# Reshaping a minibinder against a cyanobacterial PIN domain protein

The starting design is a 67-residue minibinder that rests two of its helices against a PIN domain-containing protein from Cyanophyceae.

Target sequence: MSKTRILFDTNVLVYAHDATSQYHADSAALLLQVFQQDIQGVLAEQNIIELYRILTNPVAMTGNALTPKQAQSLLTATYLGGNFELIYPNLSTIDRLLNLAVTRNITSAKIFDLRLAAIALESQIDYFATYNIRDFQQINHLNAIEPPTLLKLLI

Starting binder: GLTMDERIELLAQALVKSLEPKGDPDADKVEKELIEKYKEKVKLDDSLTDSDVTKGIFKDLLDIKSQ

All structures here, and all gains and losses in binding, are computational estimates rather than measurements.

On binder helix 1, L11, A14 and L15 cover a patch formed by target L66, Q70, S73, L74 and A77, while K17 hydrogen-bonds to target N64, A65 and Q70. On helix 3, F58 and L62 meet the hydrophobic target residues A28, L31, L32 and F35.

Each variant is built on the template, the best design so far. Target residues are always labelled as such; all others are the binder's.

## L11->K/Q13->F/K17->R/P21->T

This variant is predicted to bind worse than the starting design. It has no reliable pose, so only the old contacts can guide us. Lysine puts a charge where L11 lies against target S73 and A77, and phenylalanine cannot keep the hydrogen bond from Q13 to target Q70. Any of the four mutations could be responsible.

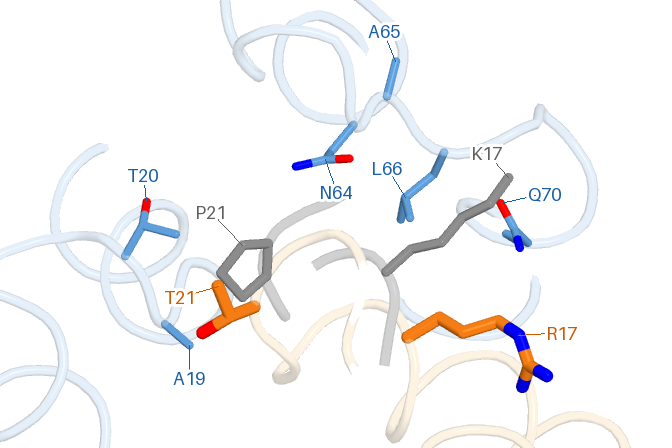
K17->R and P21->T near target T20, N64 and Q70, with old side chains gray, new ones orange and target residues blue. These views use one predicted model apiece and draw its polar contacts as dashes; the discussion ignores those that don't recur across predictions.

## L15->N

This mutation lowers predicted affinity. L15 rests on target L74, and polar asparagine is probably a poorer partner for that leucine, although its new contacts are uncertain.

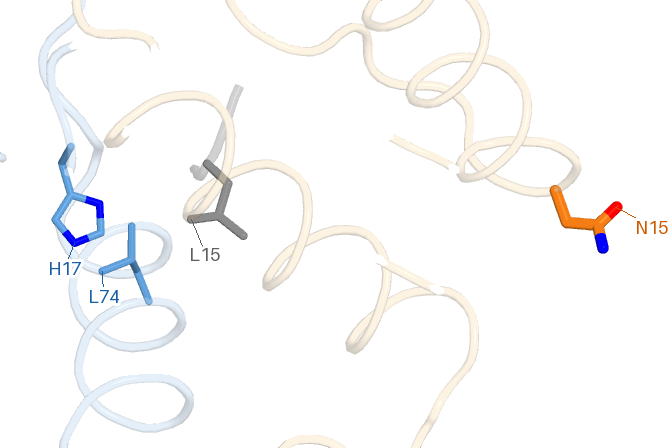
L15->N, overlaid on the template's pose, beside target H17 and L74.

## S18->E

Against the target, the S18->E form is expected to perform worse than the template. Serine sits against target H17. The variant's placement is unclear, but a longer, charged side chain may be hard to accommodate there.

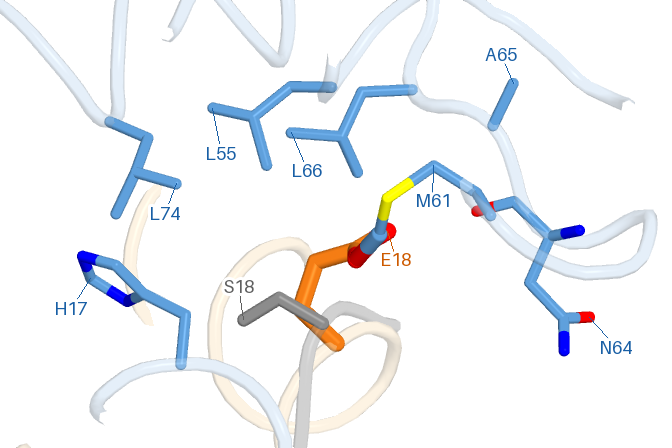
S18->E among target H17, M61, N64 and L66.

## D50->P

With D50->P, the binder is predicted to hold the target less strongly. D50 only grazes target A77 and the variant has no dependable pose, so contacts do not explain the loss.

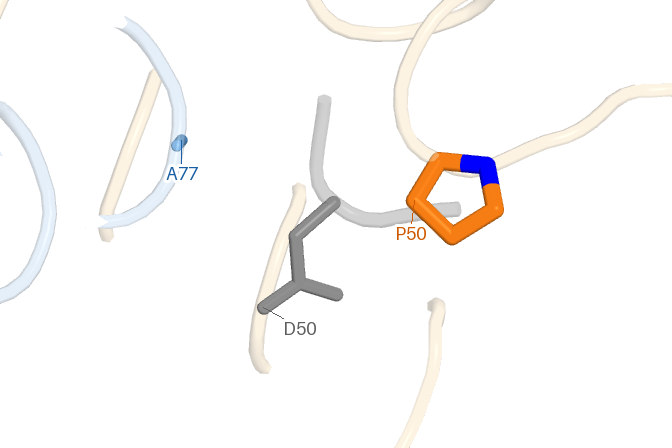
D50->P beside target A77.

## L19->P

The L19->P variant binds worse in the prediction. L19 leans on target H17 from the end of helix 1. Proline lacks a backbone amide hydrogen and may distort that last turn, though the resulting geometry is unresolved.

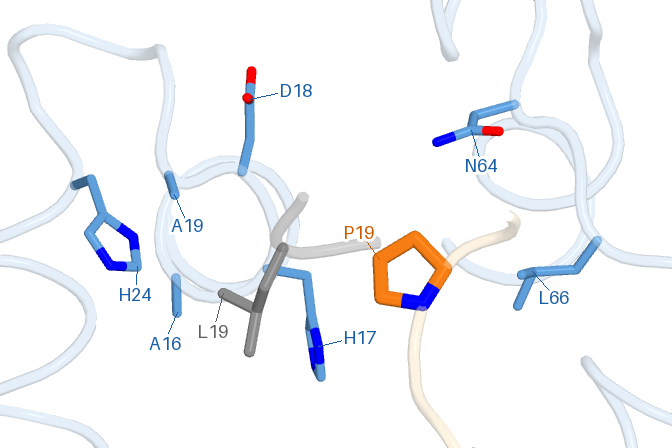
L19->P, superimposed on the template's pose, near target H17, A19 and H24.

## L10->Y/L15->I/K22->R/K59->L

Together these mutations reduce computed affinity and leave the pose in doubt. Of the original residues, only L15 makes substantial contact, with target L74. Beta-branched isoleucine may fit there less well, but its effect cannot be separated from the others.

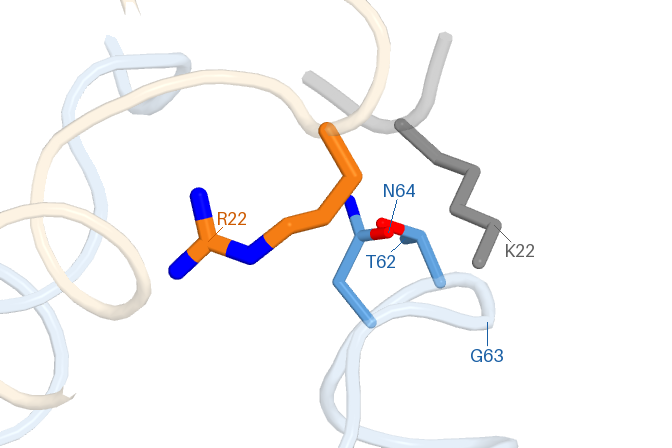
K22->R next to target T62, G63 and N64.

## S18->Y

The S18->Y form is predicted to fall short of the template, with no clear binding arrangement. Tyrosine and glutamate differ chemically but are both larger than serine, which suggests limited room beside target H17.

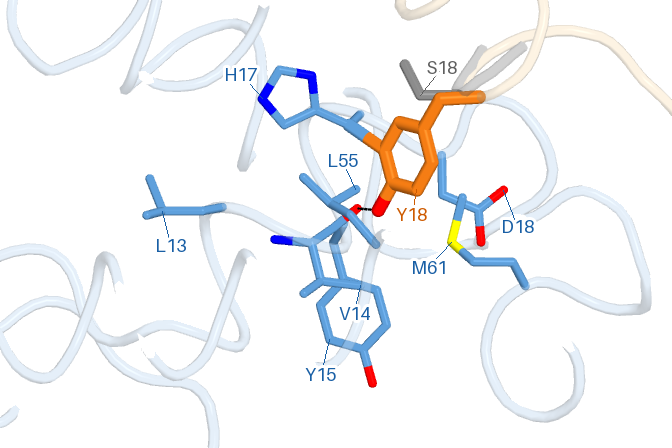
S18->Y near target V14, H17, L55 and M61.

## R7->E/E20->F/F58->E/L62->P

Mutated this way, the binder is expected to attach less strongly. Its new contacts are unknown, but helix 3 is a plausible culprit: glutamate brings charge to the patch around target L31 and F35, and proline may disrupt the helix where L62 meets target A28 and L32.

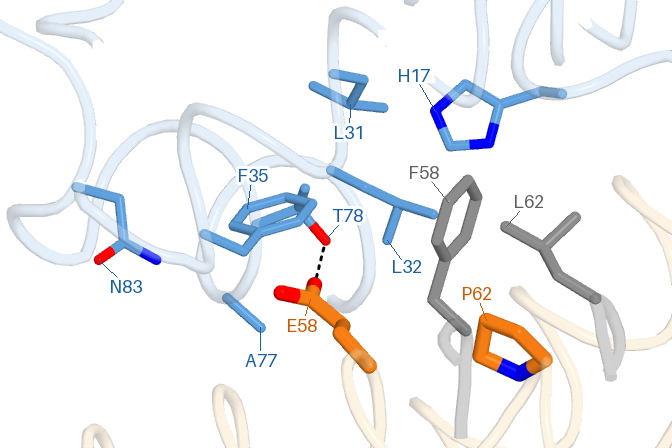
F58->E and L62->P with target L31, L32 and F35.

## E20->Y

This variant is predicted to bind far better. E20, in the loop after helix 1, hardly reaches target N64, whereas Y20 hydrogen-bonds to it through its own backbone. Nearby, S18 gains a hydrogen bond to the backbone of target H17, L19 meets target A19 and K22 meets target G63, although K17 loses its packing against target Q70.

The ring itself has no evident partner, so the benefit may come from how the loop settles. The E20->Y variant becomes the template.

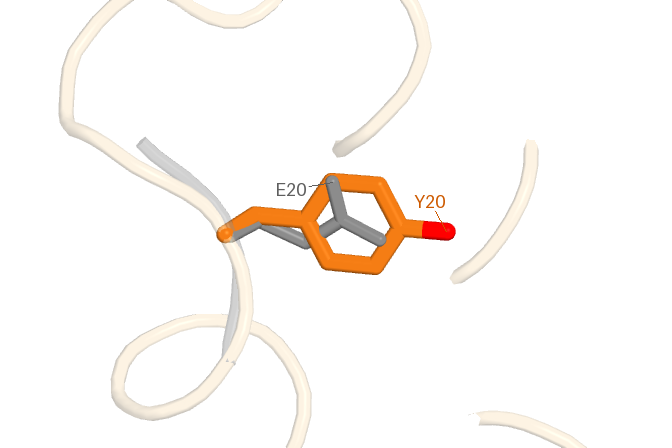
E20->Y, with no target residue near enough to be shown.

## A14->D/S18->H/P21->L/K59->W

This combination sharply lowers predicted affinity, and no trustworthy pose emerges. Aspartate introduces charge where A14 faces target L66 and L74, and histidine again enlarges position 18. The replacements of P21 and K59, which contact target T20 and L32 respectively, may also contribute.

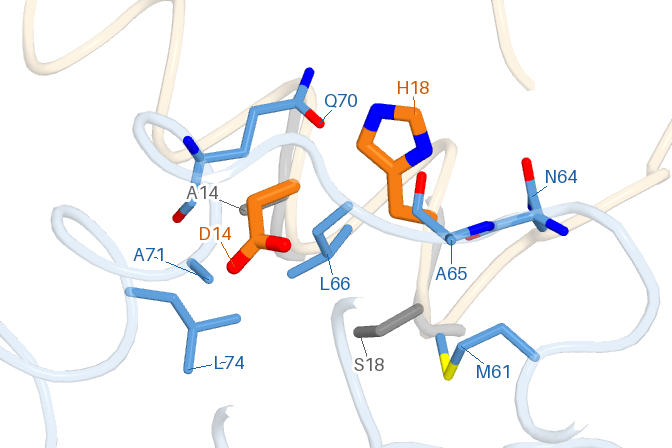
S18->H and A14->D, placed on the template's pose, near target N64, L66, Q70 and L74.

## K17->Y

The K17->Y form is computed to perform far worse than the template. Lysine lays its flexible chain along target N64, A65 and L66 and hydrogen-bonds to target Q70 and the backbone of target A65. The variant cannot be placed reliably, but a rigid ring seems unlikely to do both jobs.

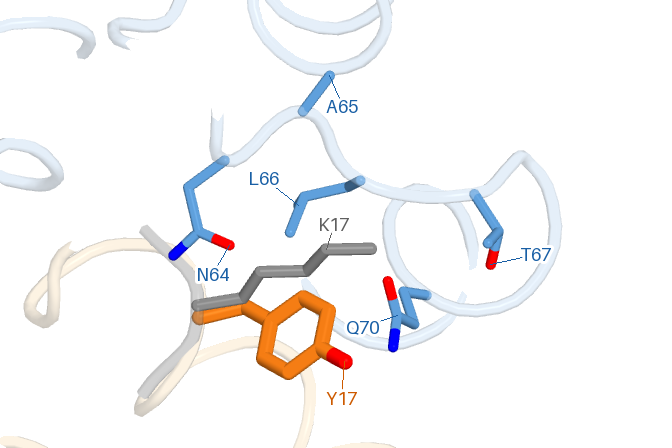
K17->Y alongside target N64, A65, L66 and Q70.

## F58->S

Given F58->S, the binder is predicted to grip far less strongly. F58 spans target A28, L31 and F35. Although the new pose is uncertain, small, polar serine would presumably leave that hydrophobic surface uncovered.

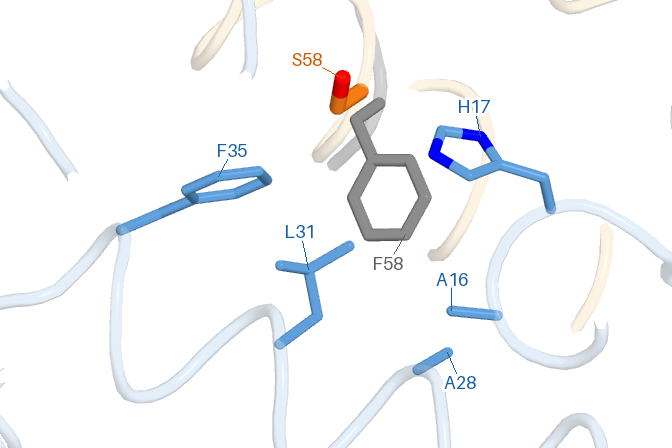
F58->S, overlaid on the template's pose, facing target A28, L31 and F35.

## A14->F

The A14->F variant is expected to bind far worse, and it finds no convincing pose. Alanine's methyl group tucks against target L66, Q70 and L74. Phenylalanine is hydrophobic too, so the likely problem is size.

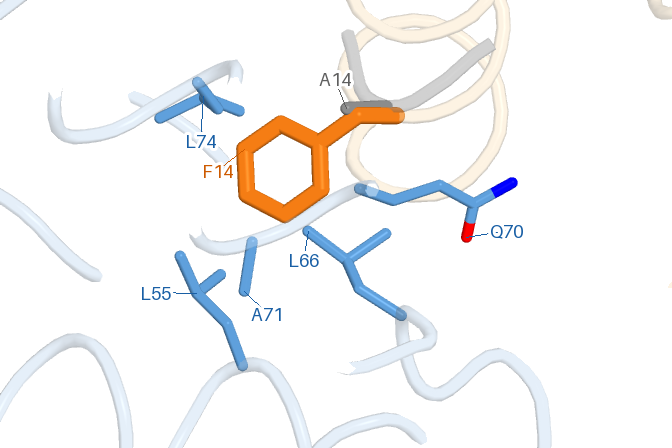
A14->F, superimposed on the template's pose, among target L66, Q70 and L74.

## R7->K/L10->P/P21->E/L62->N

These mutations cut predicted affinity steeply and leave the new contacts undefined. Proline may break helix 1 where L10 touches target K69, while P21->E and L62->N put polar groups at packing sites on target T20 and on target A28 and L32. No single cause is isolated.

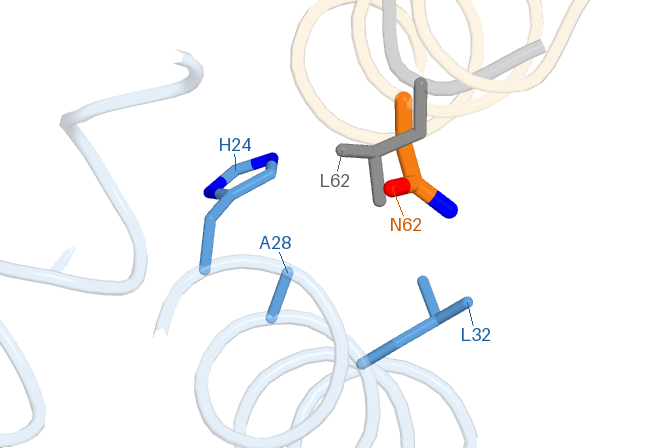
L62->N, placed on the template's pose, near target H24, A28 and L32.

## Q13->R

The Q13->R form performs worse than the template in the prediction. Both side chains only brush target Q70 in this background. The cost appears indirect: A14 loses contact with target L66, and S18 loses its packing and hydrogen bond with target H17, suggesting that helix 1 shifts.

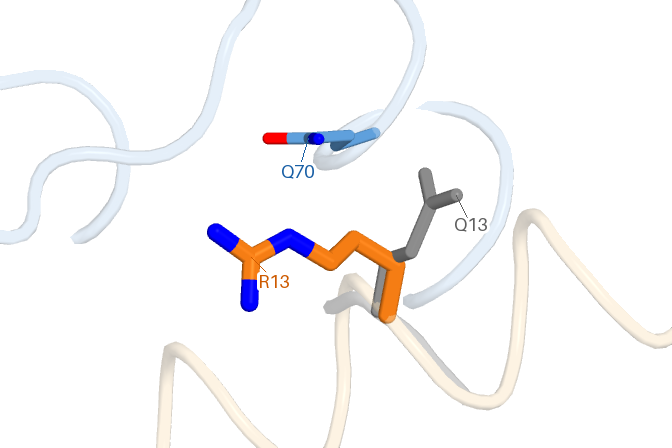
Q13->R beside target Q70.

## L19->F

With L19->F, the binder is predicted to bind far more strongly. Leucine contacts target H17 and A19, whereas phenylalanine reaches target H24 and A28, which plausibly suit a broad, flat ring.

S18 trades its hydrogen bond to the backbone of target H17 for one to that side chain, and adds a backbone-to-backbone bond with target A19. P21 also meets target A19, while K55 loses its bond to target N83. The template now carries E20->Y and L19->F.

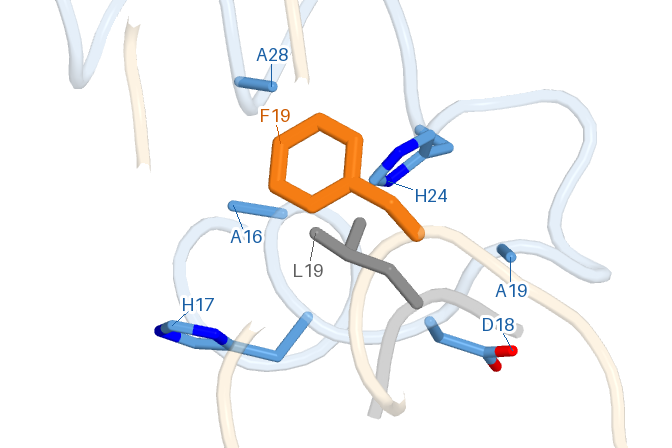
L19->F among target H17, A19, H24 and A28.

## R7->E/L15->N/D50->P/L62->Y

This variant is predicted to bind better. R7 merely skims target S73, but E7 hydrogen-bonds to it. Y62 keeps leucine's contacts with target A28 and L32 and adds target A29. N15 and P50 loosen the packing on target L74 and A77, respectively. Elsewhere, L2 reaches target K69, S51 bonds to the backbone of target A77, and K55 regains its bond to target N83.

L15->N and D50->P are each unfavorable alone in the starting design, so they may be passengers here, or better tolerated in this background. All four mutations enter the template.

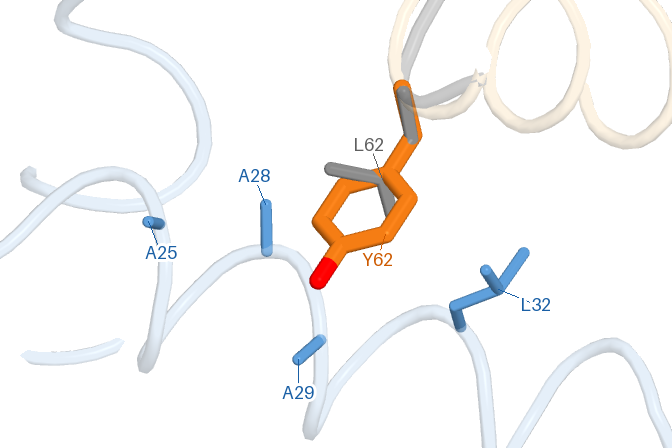
L62->Y near target A25, A28, A29 and L32.

## Y62->L

This reversion lowers predicted affinity. Leucine still covers target A28 and L32 but no longer reaches target A29. The comparison isolates position 62 and supports a contribution from tyrosine, probably through its wider coverage. Y62 stays.

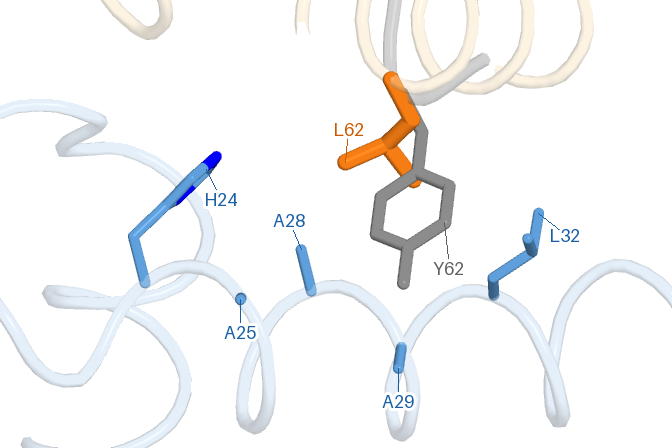
Y62->L beside target A28, A29 and L32.

## The resulting design

The best design is the R7->E/L15->N/D50->P/L62->Y variant, which also inherits L19->F/E20->Y. It has a confidently modelled interface and is predicted to bind far better than the start.

Final binder: GLTMDEEIELLAQANVKSFYPKGDPDADKVEKELIEKYKEKVKLDDSLTPSDVTKGIFKDLYDIKSQ

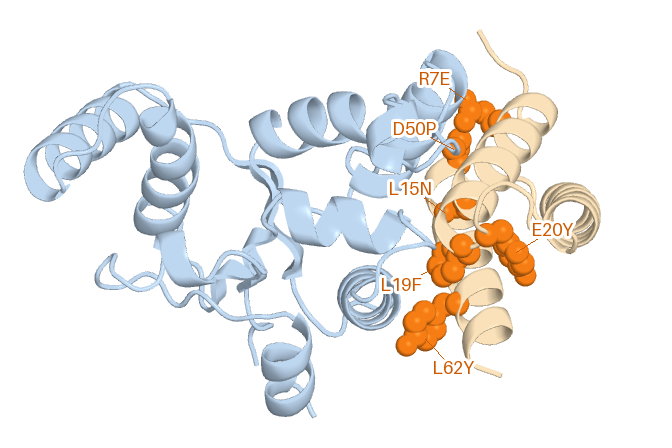
The final complex, with the target pale blue, the binder pale orange and side chains that differ from the start as orange spheres.

## What this target wants from a binder

On helix 1, the predictions favor small residues where the fit seems tight: A14 against target L66 and L74, and S18 against target H17. They prefer flexible, hydrogen-bonding K17 to tyrosine along the target loop at N64, and Q13 to arginine near target Q70. Aromatic residues are favored where the helix ends, with F19 reaching target H24 and A28, and Y20 perhaps shaping the binder's loop.

On helix 3, the predictions favor aromatic F58 and Y62 over the hydrophobic surface from target A28 to F35, alongside polar S51 and K55 bonding to target N83.

They argue against bulk at positions 14 and 18, small polar or charged residues at 58, and proline in helix 1. N15 and P50 appear in the best design, but nothing shows that either helps on its own.